The target is an antibiotic biosynthesis monooxygenase from Ktedonobacterales: MIIVVFKHRPRAGVNLQEYDQFIKDLYLLGKQIPGFLSVSEYSAENGDRVAIEHFATMQALEQWRAFPEHIRMIQLGWERFYGSYTAQVCTTVSSVSWSVDSPVVKEEKG

The starting binder is a nanobody (VHH), numbered sequentially along its chain: QVQLVESGGGLVQPGGSLRLSCAASGFTLEDLHTYWVRQAPGKGPEWLSHMFRKGDRTKYTDSVKGRFTISRDNAKNTLYLQMNSLKPDDTAVYYCVAVDVLPPFEVYWGQGTQVTVSS

Computed backbone of the complex, before any changes:
Amino acid sequence: MIIVVFKHRPRAGVNLQEYDQFIKDLYLLGKQIPGFLSVSEYSAENGDRVAIEHFATMQALEQWRAFPEHIRMIQLGWERFYGSYTAQVCTTVSSVSWSVDSPVVKEEKG
Amino acid sequence: QVQLVESGGGLVQPGGSLRLSCAASGFTLEDLHTYWVRQAPGKGPEWLSHMFRKGDRTKYTDSVKGRFTISRDNAKNTLYLQMNSLKPDDTAVYYCVAVDVLPPFEVYWGQGTQVTVSS
């Protein structure tokens, strides 16, 4: 399991509705990549955004990064949308899940 | 210093052929994803062809499939695009692109070579 923590901030003065659509369109492209498992978007009160991306393998992440439509979207982000960003590539050491609707703690390694 | 330099462009009649070259210096094309991209006046970039980093797989956009062939000579550190059955709609500046998908994730562009298809 490969996790990418993508923290990003809109460029000053950008239309936020266009920004949000840009990010939505970016991740709609991700569905075309085998092994792009999921993405979750979060917004902070200060306007910062975080995406948590899950990939089955490092090869899947490489395919996503090499996908021409993704490269084009990155360049558009540099040109018009991003004020700043960081991307951290992580591996899952372990995971624990719990839900009130299914109150059994599940632990998984890796 | 990292550099991609395209050559082989020019004026050609419809139905003609050209072979574009893209020589890399300062880095090795082997184990990078490599592409040919064109941009016609007033249009956005069109990603025509992709050679995967291992050289084991290639992809083409429908508009050039069967007419264009991407290849790479690792010993010469050079990417090629063989263009056959050229049409006026193929008129554009042609760029080679190399992508290193390992951190920090780098994209290298050449300066482009002009291809003009005109009767």

The site is mostly helical, running from target M58 to W78, with strand residues such as F6 alongside. At the start, binder H33, Y35, W47, V99, V101 and F105 rest against the helical surface, and binder R53 pairs with target E62. All structures and binding effects here are model predictions, not experimental findings. Each mutant is compared with the parent, the best design so far, and every change is in the binder.

Q: How does R53Y-style loss of charge combine with a smaller CDR3 residue: what does R53→Y + F105→L do to the bound state?

A: It is predicted to be destabilised, and the model cannot place the mutant reliably. Tyrosine cannot keep the salt bridge to target E62, and leucine replaces a ring that lay against target R65 and I74. Either change could be responsible.

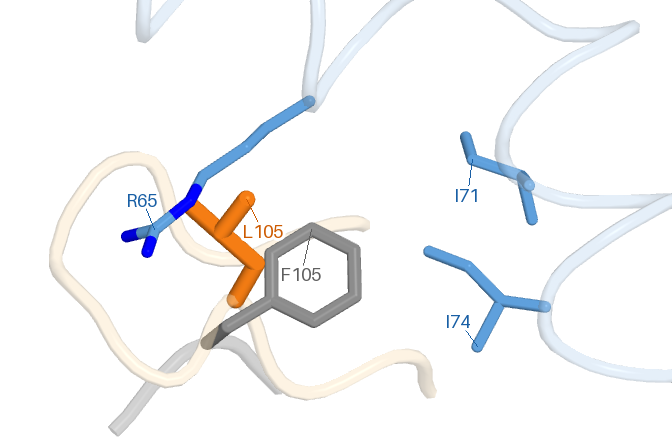
F105→L laid onto the parent's pose near target R65, I71 and I74, with the old side chain gray, the new one orange and target residues blue. Here and below, any dashes link polar atoms that lie close in one sampled model; the text counts only contacts that most of the models share.

Q: Does H33→W give the target a stronger partner than the parent?

A: No, a weaker one is predicted, with no dependable pose. H33, in CDR1, touches target A66. The larger indole may be hard to accommodate in this parent.

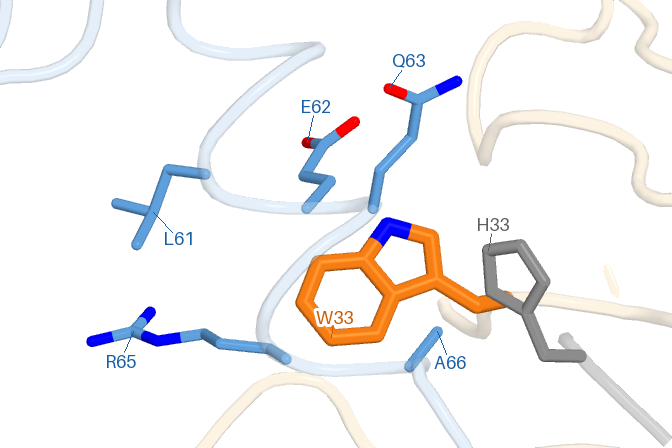
H33→W beside target E62, Q63 and A66.

Q: Is R53→K + P104→F favourable or unfavourable for binding?

A: Strongly favourable, by prediction, and this mutant becomes the parent. In CDR2, K53 keeps the salt bridge to target E62 and also lies against that residue. In CDR3, F104 grazes target R65 where proline made no lasting contact, and binder L102 now reaches target M58. Removing a proline may let the loop settle differently, but the credit cannot be divided.

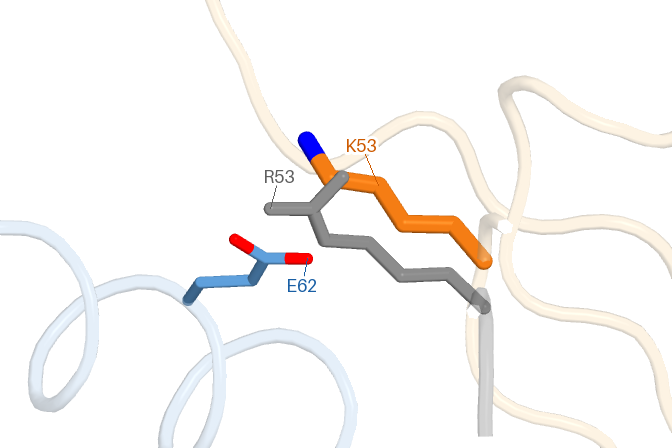
R53→K beside target E62.

Q: How would you characterise the impact of Y35→K + V107→L on the bound state?

A: It is predicted to be greatly destabilised, and the pose is uncertain. Y35, in CDR1, hydrogen-bonds to the backbone of target A66 and covers P68 and I71, while binder V107 meets target I71 and W78. A charge on that nonpolar patch is a plausible cause, though lysine is not tested alone.

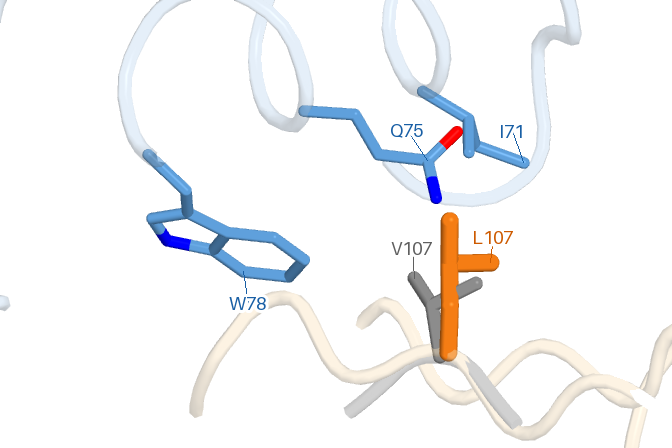
V107→L laid onto the parent's pose near target I71, Q75 and W78.

Q: Could you check whether Y35→F makes a stronger partner?

A: No, the model expects a weaker one. The ring still covers target P68 and I71, but without the hydroxyl the hydrogen bond to the A66 backbone is gone. That bond therefore seems to matter.

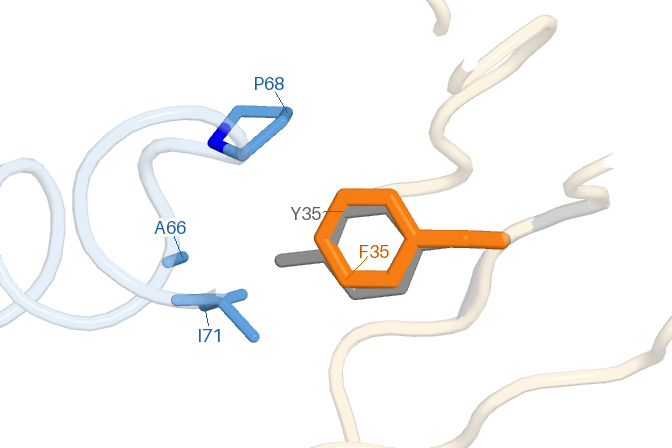
Y35→F beside target A66, P68 and I71.

Q: State whether V99→I is favourable or unfavourable for binding.

A: Unfavourable, as modelled. Isoleucine at this CDR3 position touches target I71 just as valine does, but binder V107 loses target W78. The extra carbon may nudge the loop out of place.

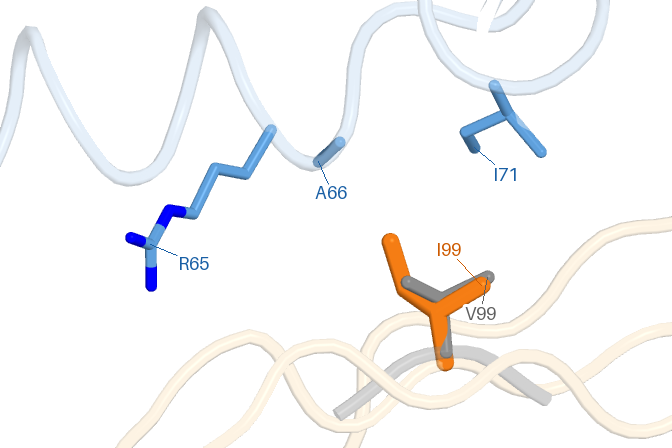
V99→I beside target R65, A66 and I71.

Q: What does H33→V + V99→L do to the bound state?

A: The model expects it to be destabilised. In this parent H33 touches target E62 and A66 and hydrogen-bonds to E62, whereas valine keeps only A66. L99 adds target A66 to I71, and binder F52 gains target Q63, but binder V107 leaves both I71 and W78. The losses apparently outweigh the gains.

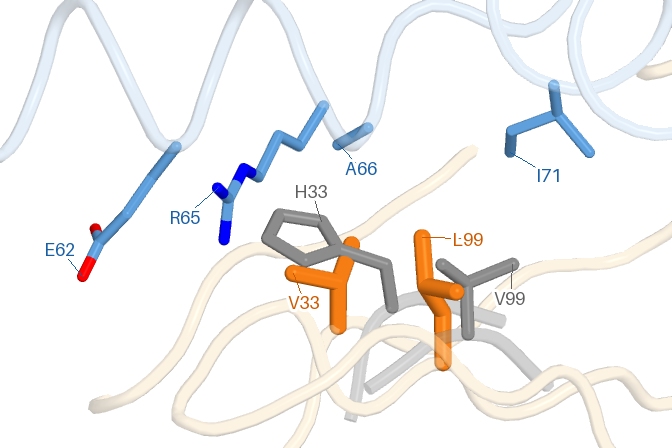
H33→V + V99→L beside target E62, A66 and I71.

Q: Does V99→L alone give the target a stronger partner?

A: No, a weaker one is predicted. Leucine again reaches target A66 as well as I71, but binder V101 loses A66. As with isoleucine, a larger residue here seems to displace a neighbour.

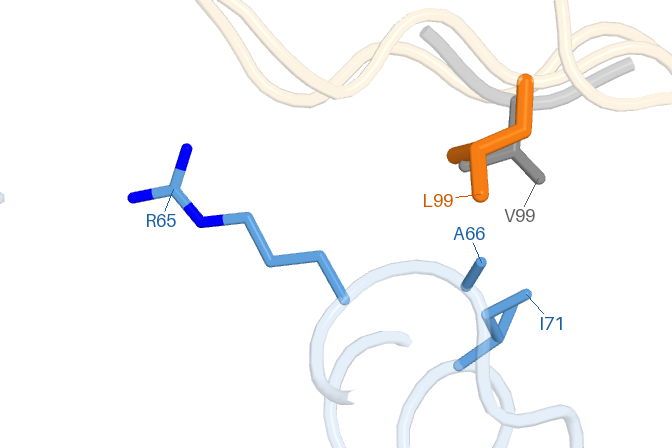
V99→L beside target R65, A66 and I71.

Q: Is F105→L on its own favourable or unfavourable?

A: It is computed to be strongly favourable and is carried forward. Leucine keeps the ring's contacts with target R65, I71, I74 and W78. The gains lie next door: the backbones of binder P103 and F104 hydrogen-bond to target R65, and F104 reaches target F6. A smaller side chain probably lets the loop sit closer. Its earlier failure may reflect the accompanying R53→Y or the different parent.

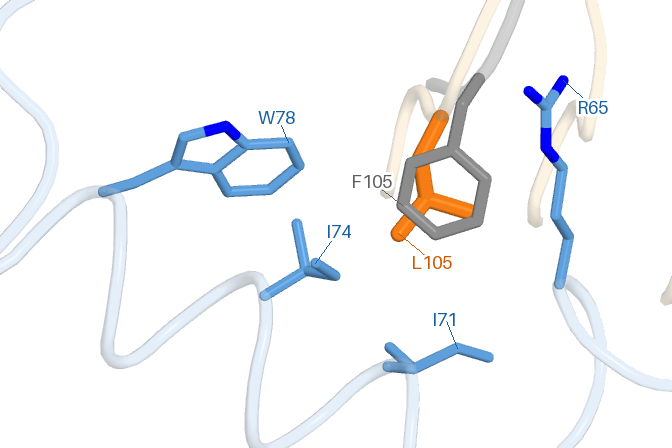
F105→L beside target R65, I71, I74 and W78.

Q: How does H33→W + V107→L affect the bound state?

A: It is predicted to be stabilised, and both changes join the parent. W33 spans target E62, Q63 and A66, where histidine in the preceding parent touches only A66. L107 adds target Q75 to I71 and W78. Binder H50 gains target P68 and F52 gains Q63, although the F104 backbone bond to R65 is lost. Since H33→W alone hurt the starting design, its value may depend on the remodelled interface, or L107 may supply the gain.

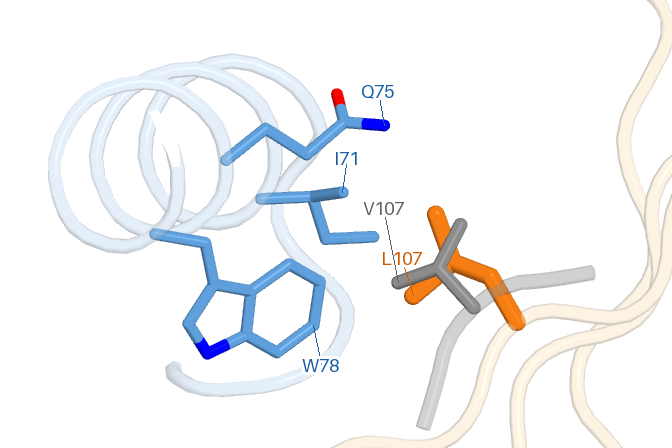
V107→L beside target I71, Q75 and W78.

Q: Would V99→I + L102→G give the target a stronger partner?

A: No, a far weaker one is predicted, with no trustworthy pose. V99 touches target I71, and isoleucine there has already proved costly. Glycine removes the side chain that meets target M58 and probably loosens CDR3 too.

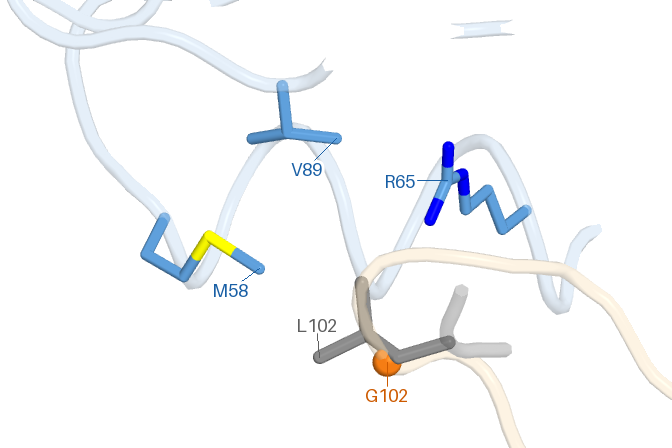
L102→G near target M58, R65 and V89.

Q: State whether W33→K + L105→V is favourable or unfavourable.

A: Strongly unfavourable, the model predicts, and it finds no settled pose. Lysine gives up the broad ring over target E62, Q63 and A66. Valine may be too short to bridge target R65, I74 and W78 as leucine does. Their separate costs are unknown.

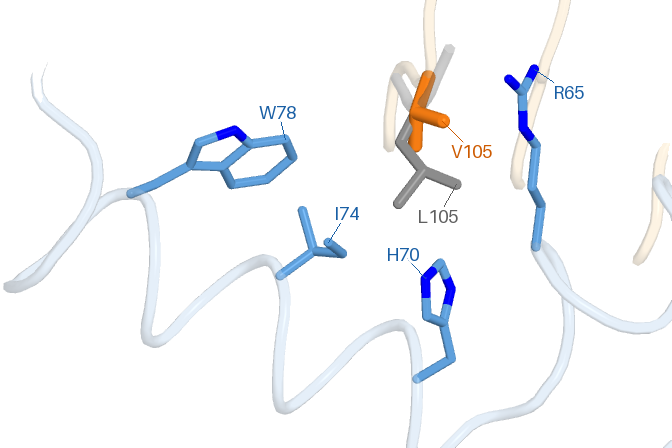
L105→V laid onto the parent's pose near target R65, I74 and W78.

Q: What is the impact of Y35→P + L102→F on the bound state?

A: It is predicted to be greatly destabilised, and the placement is unreliable. Proline lacks both the hydroxyl that bonds to target A66 and the ring that covers P68 and I71, and it may distort the binder's backbone. That leaves the fit of phenylalanine against target M58 an open question.

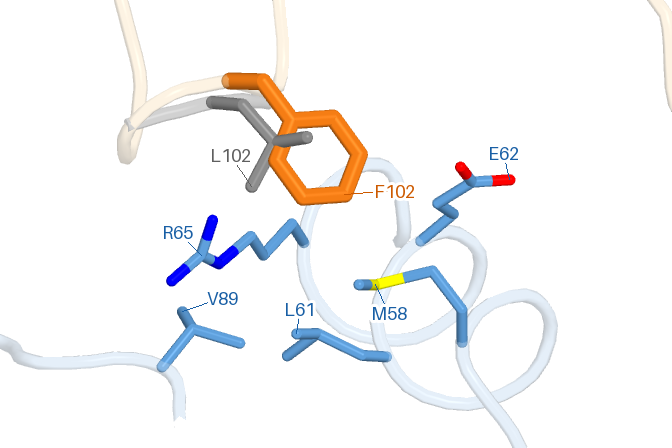
L102→F near target M58, E62 and R65.

Q: Does F52→Y + V99→F make a stronger partner than the parent?

A: No, the model expects a much weaker one. In CDR2, Y52 keeps the contact with target Q63 and adds a hydrogen bond to it, and F99 adds target A66 to I71. However, binder L102 loses target M58 and L105 loses R65. Bulk at 99 is the likely cause, given the other enlargements there.

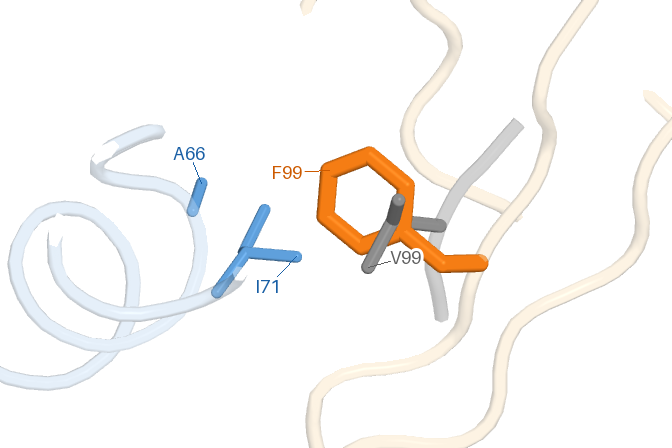
V99→F beside target A66 and I71.

Q: Is F52→L + K53→R favourable or unfavourable for binding?

A: Unfavourable, by prediction. Arginine preserves the salt bridge to target E62, but leucine has no lasting hold on Q63. The missing ring could explain the drop, although lysine may also suit position 53 better.

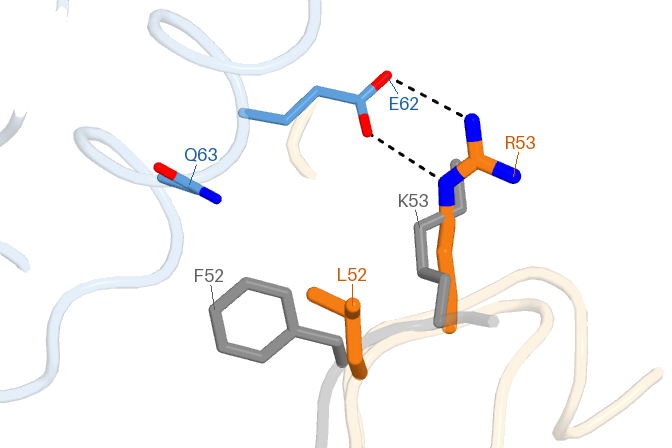
F52→L + K53→R beside target E62 and Q63.

Q: How would you characterise the effect of Y35→W + P103→W on the bound state?

A: The model predicts severe destabilisation and cannot dock the mutant with confidence. Tryptophan at 35 lacks the hydroxyl that bonds to target A66 and may crowd P68 and I71. Replacing P103 may reshape the backbone that bonds to target R65. Neither change is isolated.

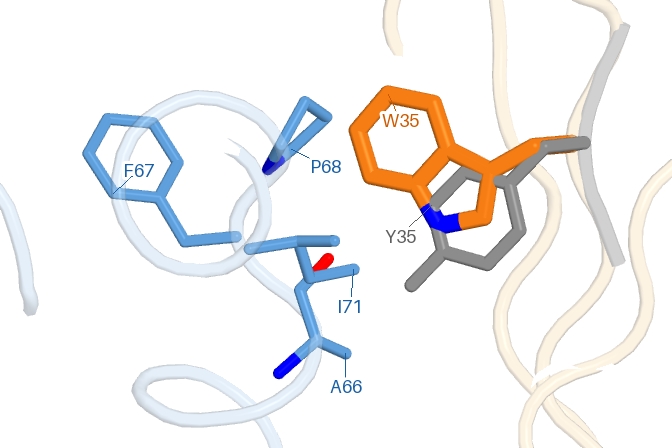
Y35→W laid onto the parent's pose near target A66, P68 and I71.

The best design carries H33→W + R53→K + P104→F + F105→L + V107→L. Its modelled interface is confident, and it is predicted to bind far better than the start: QVQLVESGGGLVQPGGSLRLSCAASGFTLEDLWTYWVRQAPGKGPEWLSHMFKKGDRTKYTDSVKGRFTISRDNAKNTLYLQMNSLKPDDTAVYYCVAVDVLPFLELYWGQGTQVTVSS

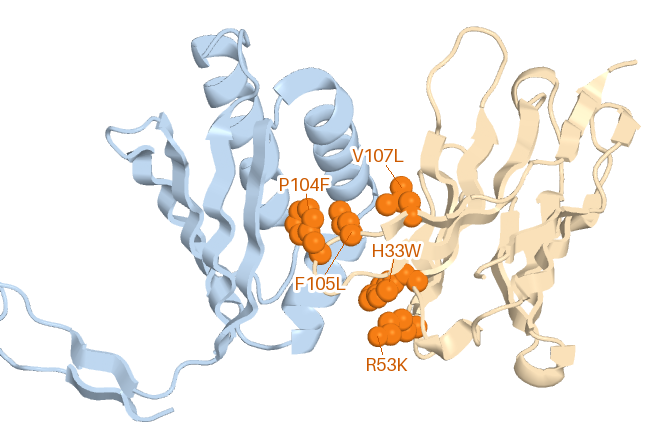
The final complex, with the target pale blue, the binder pale orange and the side chains that differ from the start as orange spheres.

The predictions favour a closely fitted, mostly nonpolar CDR3. Binder L102 meets target M58, F104 reaches F6, I74, Y85 and A87, and L105 and L107 cover I71, I74 and W78 between them. The backbones of binder V101 and P103 hydrogen-bond to target R65. Leucine is preferred to phenylalanine at 105, and valine to every larger residue tried at 99.

Elsewhere, they favour tyrosine at binder position 35, with its hydroxyl on the target A66 backbone and its ring joining binder W47 over target P68 and I71. The best design also has a positive charge at 53 for target E62 and aromatic rings at 33 and 52 around target Q63, though these choices rest on paired changes and W33 succeeds only in the later setting.

The model argues most clearly against enlarging position 99 or removing the hydroxyl at 35. Paired changes also advise caution about losing the charge at 53, replacing L102 or P103, or shortening L105. A new contact is a poor bargain when it pulls the rest of CDR3 off the target.